The target is Peptidase S24, a bacterial protein, and the binder is a minibinder of 67 residues.

Target: MSISVLPRRRPLITDGSIASIHGLEIGAERSLPIFSMGVSAGFPSPAEDHLEGRLDLNEHLIPRPTSTFFVRAAGDSMIQAGIFDGDLLVVDRSIEQRKGRIVIASLHGEFTLKRLWQDGGQIELRPENENYESIKVTVDDAFAVWGVVTYVIHKL

Starting binder: HPGEEKFRILPPPELIKTEEFVRRTVKSLIEAYDYLDGDFPENSTLSFSIRRENDDRAVIDAVLRRN

A model of the two together, with the target as the first chain:
């Protein structure tokens, strides 16, 4: 099984913590010119590969291909969490348990990589670097959690 | 060792299931990393170990050696 990493579909507006976001397409024929569905592309045919013991190499990494993205981290705002410039992140948009997780969030139209702190009605976006300030999210902010970071891959 | 590439992989909090599961996952992650950079490893040996850090998270140290 092979993975096709899709080109970025739209301009990425970010605070400098994210270099790129890539969607996934699995098992596409080479004759398909299609990285066309970007972040929403699924792979319906390998659903037939539900055979035990022949798991898609992606099954545990990418349990839902339409919700999983590869993201390049940028800058140094998350270094205390072990995330460095150029690291590859696996991000899953289907994860609902977000509290305390490292997330990609949208705030005021910008994507940002932060640790999400949430208690009751209070939400903060916390960098993992003391040279950066935490952001308290208020009811007037345009805020959404876009996805949860599951794996960080750092090349030494 | 010439030809070695080393990776540090931080898994999600509830990752660890079996050695085979971890091995397949690490291989896929390294392939994805190299694919995005335009490289694709071939004829390689992968070894890894799992340790725990003080951040409540397992850490996978992986070494890819070209044969």
């Amino acid at each position: 099984m092979s993975i096709s990493v899709l080109p970025r579909r739209r301009p990425l507006i970010t605070d400098g913590s994210i270099a790129s976001i890539h969607g996934l397409e699995i098992g596409a024929e080479r004759s398909l010119p299609i990285f066309s569905m970007g972040v929403s592309a699924g792979f319906p045919s390998p659903a037939e590969d539900h055979l035990e013991g022949r798991l898609d190499l992606n099954e545990h990494l990418i349990p839902r291909p339409t919700s999983t993205f590869f993201v390049r981290a940028a800058g140094d705002s998350m270094i205390q969490a072990g995330i460095f410039d150029g690291d590859l992140l696996v991000v899953d948009r289907s994860i609902e348990q977000r509290k305390g997780r490292i997330v990609i969030a949208s705030l005021h139209g910008e994507f940002t990589l932060k640790r999400l702190w949430q208690d009751g009605g209070q939400i903060e976006l916390r960098p993992e670097n003391e040279n950066y300030e935490s952001i308290k999210v208020t009811v007037d902010d345009a805020f959404a959690v876009w996805g949860v970071v599951t794996y960080v891959i750092h090349k030494l | 060792h010439p030809g070695e590439e080393k990776f540090r992989i931080l898994p999600p909090p509830e990752l660890i299931k079996t050695e085979e599961f971890v091995r397949r996952t690490v291989k896929s992650l390294i392939e994805a990393y190299d694919y995005l950079d335009g490289d694709f490893p071939e004829n390689s040996t992968l070894s890894f170990s799992i340790r725990r850090e003080n951040d409540d998270r397992a850490v996978i140290d992986a070494v890819l050696r070209r044969n």

The structures here are computed, and so is every outcome: each is a predicted change in binding, and nothing has been measured.

What happens if L10 on the binder's first strand is cut back to alanine, L10A? Predicted affinity is lower, so the starting design remains the reference. L10 packs against the target's G82 and V152, and its backbone pairs with the backbone of V152. A10 keeps the backbone pairing but loses the side-chain packing. The likely reason is size: alanine is too small to fill the space leucine occupied. The pose also shifts, and L36 on the binder's helix 1 no longer packs on the target's R72.

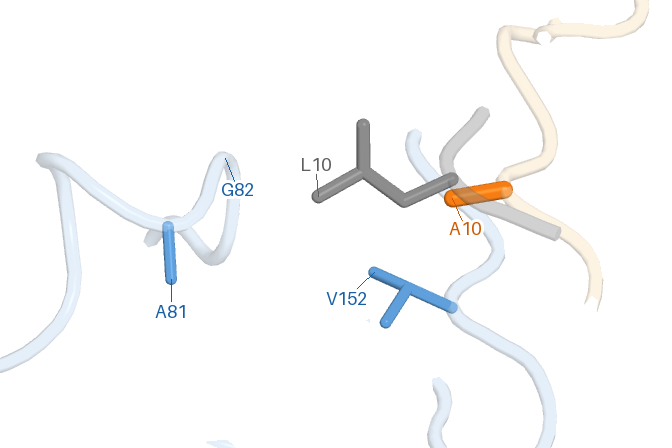
L10A in close-up, with the old side chain in gray, the new one in orange, and the target's A81, G82 and V152 in blue. Each close-up shows one of several predicted models, with close polar atoms joined by dashes; the text goes by what most predictions agree on, which may be fewer bonds.

How does the middle of helix 1 respond to a negative charge, in the substitution Y33E? The variant is predicted to bind far more weakly, and the reference stays as it is. Y33 lies against the target's R72, L88, I153 and K155, and its backbone hydrogen-bonds to R72. For E33 the model finds no position it can trust, so there are no new contacts to read. Glutamate might have been expected to suit R72 and K155, but it gives up the aromatic ring that covers L88 and I153, which probably matters more.

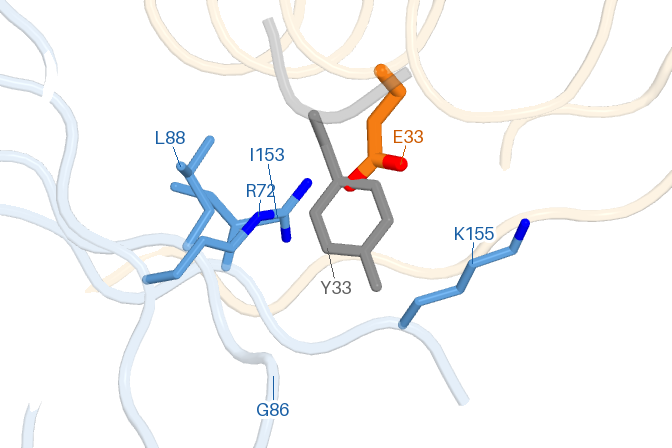
Y33E laid onto the earlier design's pose, near the target's R72, G86, L88, I153 and K155.

Can two hydrophobic positions be changed together, F7 on strand 1 to methionine and L36 on helix 1 to glutamate, as F7M/L36E? The pair is predicted to destabilize the complex severely, and it is not carried forward. F7 packs on the target's K155, while L36 reaches V5, H22, F70, R72 and L88. Neither new side chain is placed reliably. A charged group among V5, F70 and L88 is a plausible culprit, since methionine is at least still hydrophobic, but the two substitutions arrive together and their effects can't be separated.

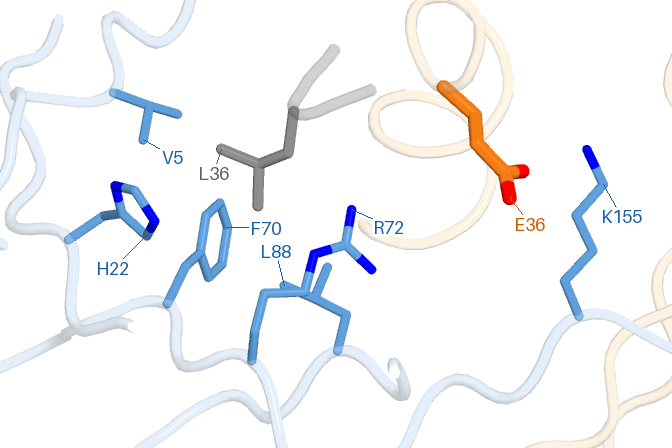
L36E laid onto the earlier design's pose, with the target's V5, H22, F70, R72, L88 and K155.

Would a positive charge fare differently at position 33, as Y33K? Predicted affinity is again far lower, and the reference holds. The tyrosine's contacts with R72, L88, I153 and K155 disappear, K33 finds no lasting partner on the target, and the binder is modelled in a different pose. Lysine would bring a positive charge towards R72 and K155, but glutamate, with the opposite charge, does badly here too. What both lack is the aromatic ring, which is the simplest inference that fits the two results.

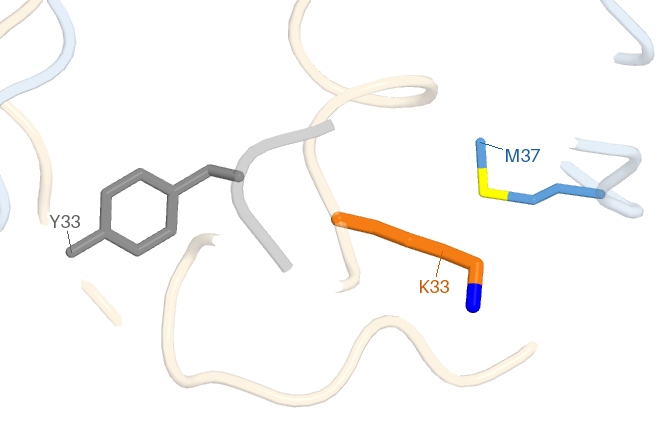
Y33K in its new pose with the old binder laid over it, and the target's M37 drawn.

Is there room for a large aromatic side chain at A32, the neighbor of Y33 on helix 1, in A32F? Predicted affinity is about the same, so the reference doesn't change. A32 touches only the target's F70. F32 keeps that contact and adds V5, L55 and I62, a clear increase in hydrophobic packing. The pose shifts as well, and L36 loses its packing on R72. The extra contact may be offset by what the shift costs elsewhere, though the contacts alone don't settle it.

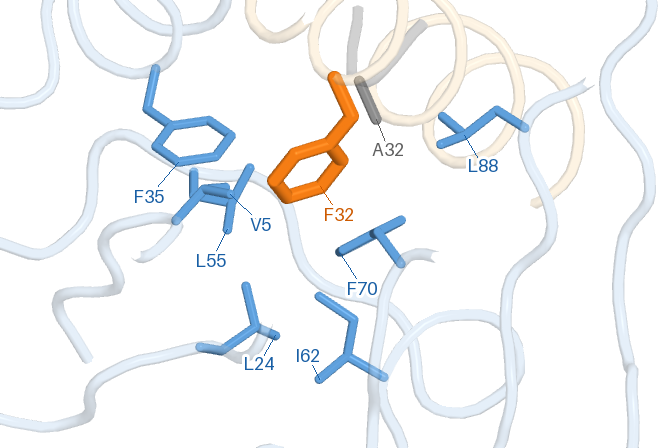
A32F beside the target's V5, L24, F35, L55, I62, F70 and L88.

What do smaller polar residues do at K6 on strand 1 and L29 on helix 1, combined as K6S/L29N? This pair is predicted to bind far more weakly, and the reference is kept. K6 packs on the target's L156 and pairs with it backbone to backbone. L29 packs on L61, Y151 and I153. Neither replacement is modelled with confidence. Asparagine is a poor match for such a hydrophobic patch, which may explain much of the loss, but the share due to K6S is unknown.

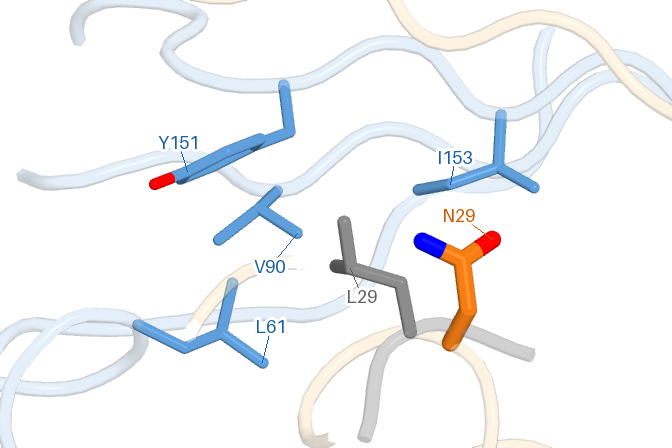
L29N laid onto the earlier design's pose, near the target's L61, V90, Y151 and I153.

Does a position away from the interface matter, such as N54 on strand 2, changed to serine in N54S? Predicted affinity is higher, and N54S becomes the new reference. Nothing in the contacts accounts for it. Neither N54 nor S54 has a lasting contact with the target, and the one recorded change, as the pose shifts, is that L36 stops packing on R72. The benefit is best left unexplained.

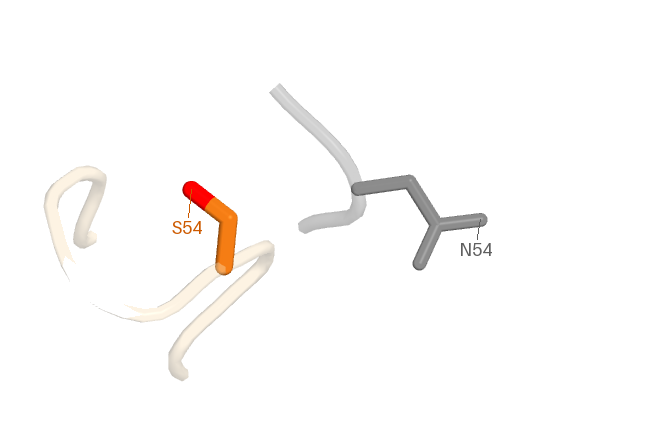
N54S in its new pose with the old binder laid over it, where no target residue is close enough to be drawn.

How much does the charge on E5 count, at the start of strand 1? E5Q tests it by keeping the size of the side chain and removing the charge. Predicted affinity is essentially unchanged, and the N54S design remains the reference. E5 packs on the target's K155 and forms a salt bridge with it. Q5 keeps the packing and loses the salt bridge, while P13 in the binder's loop gains packing on R101. The salt bridge seems to contribute little by itself, perhaps because a charge pair at a protein surface is often weakened by water.

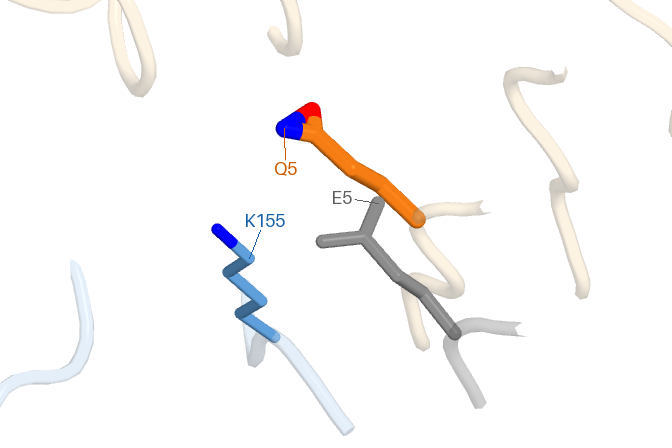
E5Q beside the target's K155.

What if the charge stays but the side chain gets shorter, as in E5D? The variant is predicted to bind more weakly, and the reference is retained. The contacts don't show why. D5 still packs on K155 and still forms the salt bridge, P13 gains packing on R101, and R57 on strand 3 gains a hydrogen bond to the backbone of the target's A81. Since glutamine is tolerated here, the length of the side chain may matter more than its charge, but that is only an inference.

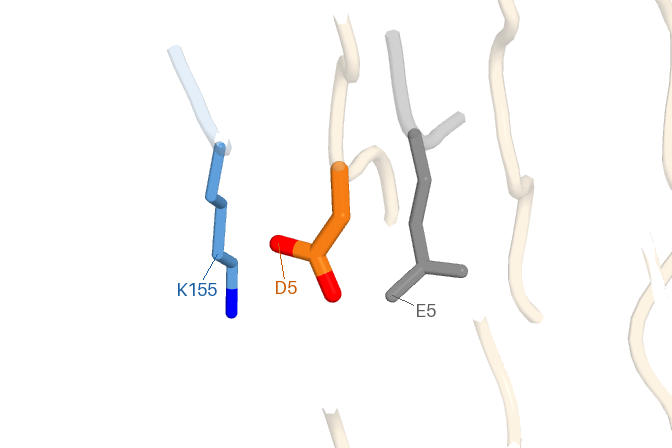
E5D beside the target's K155.

Back at position 10, does the shape of the side chain matter when its size is kept? L10I swaps leucine for its isomer. Predicted affinity is lower, and the reference stands. I10 keeps every contact of L10: the packing on G82 and V152 and the backbone pairing with V152. R57 even gains packing on A81 and a hydrogen bond to its backbone. The contact list therefore doesn't explain the loss. Isoleucine branches closer to the backbone, and it may simply fit this spot less well.

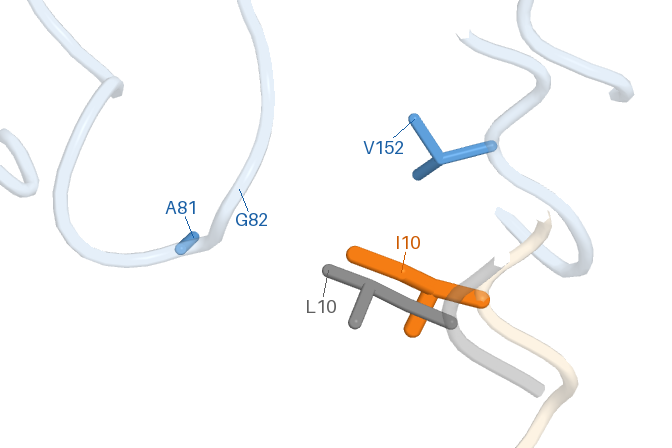
L10I against the target's A81, G82 and V152.

What follows from changing P11, near the end of strand 1, and F21, on helix 1, together as P11L/F21E? The double variant is predicted to bind more tightly, so both substitutions join N54S in the reference. L11 packs on the target's Y151, as P11 did. F21 packed on H60, whereas E21 makes only slight contact with N58. Elsewhere L36 regains R72 and R57 gains a hydrogen bond to the backbone of A81, while F7 loses I153 and P12 loses Y151. A glutamate may be more at ease than a phenylalanine where there is so little to pack against, but no variant separates the two substitutions, so the credit stays shared.

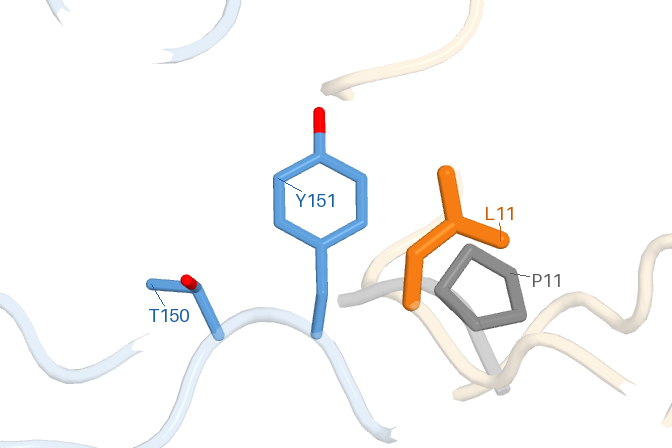
P11L beside the target's T150 and Y151.

Is R57 on strand 3 worth keeping, or can its side chain go entirely, as in R57G? Predicted affinity is lower, and the reference is unchanged. The side chain of R57 hydrogen-bonds to the backbone of the target's A81, though it also sits near R115, which carries the same charge. Glycine removes both the bond and the repulsion, and G57 makes no lasting contact. New contacts do appear, from F7 to I153 and from R24 and S28 to N58, while L36 loses R72. The lost hydrogen bond probably outweighs the relief from like charges.

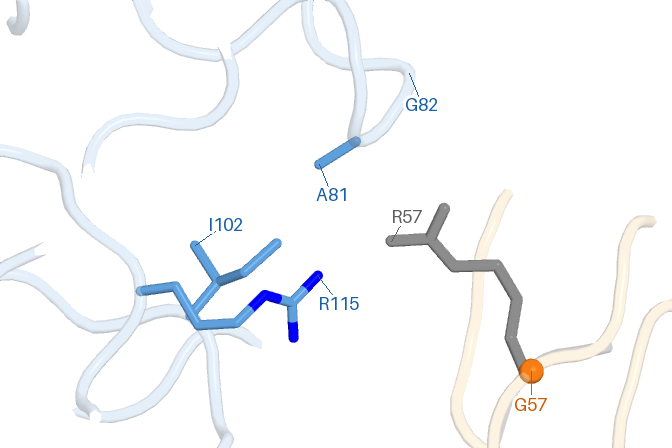
R57G near the target's A81, G82, I102 and R115.

Can the charge on helix 1 be reversed at R24 while I50 on strand 2 is trimmed, as R24E/I50V? The predicted affinity hardly moves, and the reference stays. R24 only grazes the target's N58, whereas E24 packs on it. Position 50 has no lasting contact in either form. Around N58, E21 gains a hydrogen bond through its own backbone and S28 gains one to the target's backbone; F7 gains I153 and L36 loses H22. Position 24 may lie too near the edge for its charge to matter much, although the paired change could hide small opposing effects.

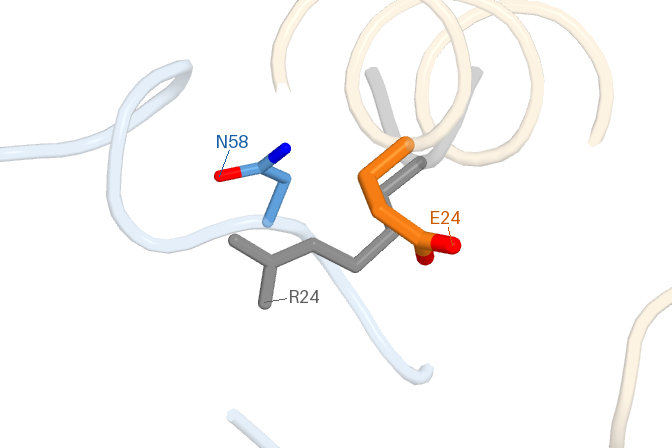
R24E beside the target's N58.

What about two loop positions on the binder, H1 at the very start of the chain and D56 just before strand 3, in H1G/D56E? Predicted affinity is about level, and the reference carries on. None of these residues, old or new, has a lasting contact with the target, and D56E keeps the negative charge. With no contact changed, little effect is what one would expect.

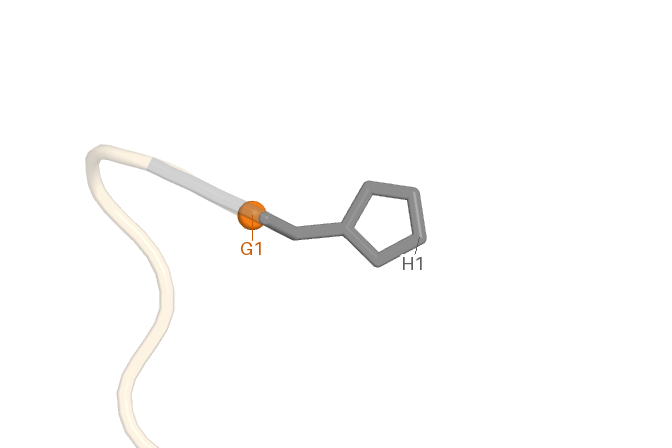
H1G, where no target residue is close enough to be drawn.

Does more hydrophobic bulk on helix 1 help, with T25 and L36 both replaced in T25I/L36F? The pair is predicted to bind about as well as the reference, which remains in place. T25 hydrogen-bonds to the target's N58 and packs on Y151. I25 gives up the hydrogen bond, keeps Y151 and adds H60 and L61. L36 packs on H22 and R72; F36 keeps H22, gains V5 and loses R72. F7 also gains I153, and Y33 loses L88. Gains and losses may roughly cancel.

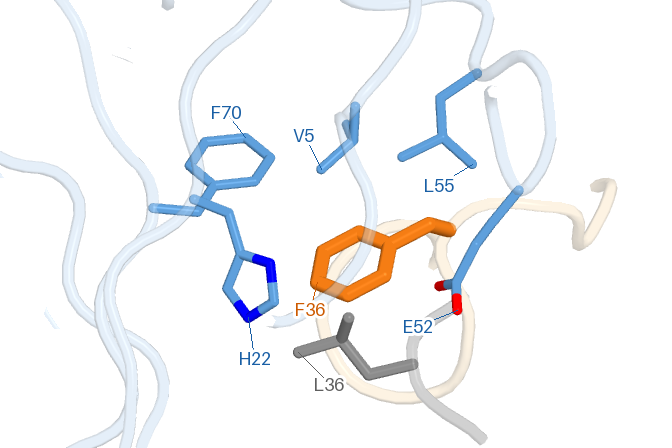
L36F in its new pose with the old binder laid over it, near the target's V5, H22, E52, L55 and F70.

And T25I alone? Here too predicted affinity is about the same, and the reference is not replaced. I25 loses the hydrogen bond to N58, keeps its packing on Y151 and adds H60. R24 gains a backbone hydrogen bond to N58, while L36 loses H22 and R72. Hydrophobic packing apparently makes up for the lost polar contact. Since the single and double variants both come out level, L36F seems to add little either way.

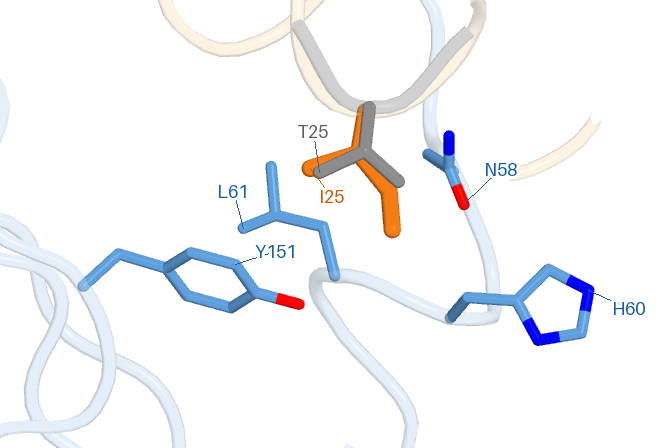
T25I beside the target's N58, H60, L61 and Y151.

The best design overall is the reference as it now stands, the starting binder with N54S/P11L/F21E, and it is predicted to bind far more tightly than the start.

Final binder: HPGEEKFRILLPPELIKTEEEVRRTVKSLIEAYDYLDGDFPENSTLSFSIRRESDDRAVIDAVLRRN

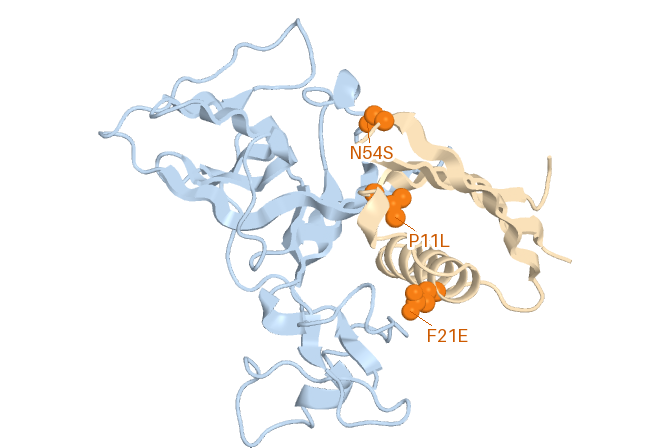
The whole final complex, with the target in pale blue, the binder in pale orange, and the side chains that differ from the start as orange spheres.

What does this target want from a binder? The predictions favor a first strand that pairs its backbone with the target's V152, H154 and L156, and a helix that lays hydrophobic side chains beside it. On the strand, position 10 favors leucine: alanine and isoleucine both cost predicted affinity. Position 5 accepts glutamate or glutamine against K155, but not the shorter aspartate. Leucine at position 11 packs on Y151 in the best design, though its benefit can't be told apart from that of E21.

On the helix, Y33 is the clearest requirement. It faces L88, I153 and K155, and neither charge can replace it. L29, against L61, Y151 and I153, and L36, against H22 and R72, probably need to stay hydrophobic, though the polar and charged replacements there were only tried alongside other substitutions. Phenylalanine seems acceptable at 36. Position 25 takes threonine or isoleucine, and position 32 takes alanine or phenylalanine, so added bulk there brings no predicted gain. On strand 3, R57 is worth keeping for its hydrogen bond to the backbone of A81, even with R115 nearby.

The main things to avoid are charges in the hydrophobic center of the helix and shortened side chains at positions 5 and 10. N54S adds a caution: a residue that never touches the target can still shift the prediction, for reasons the contacts don't reveal.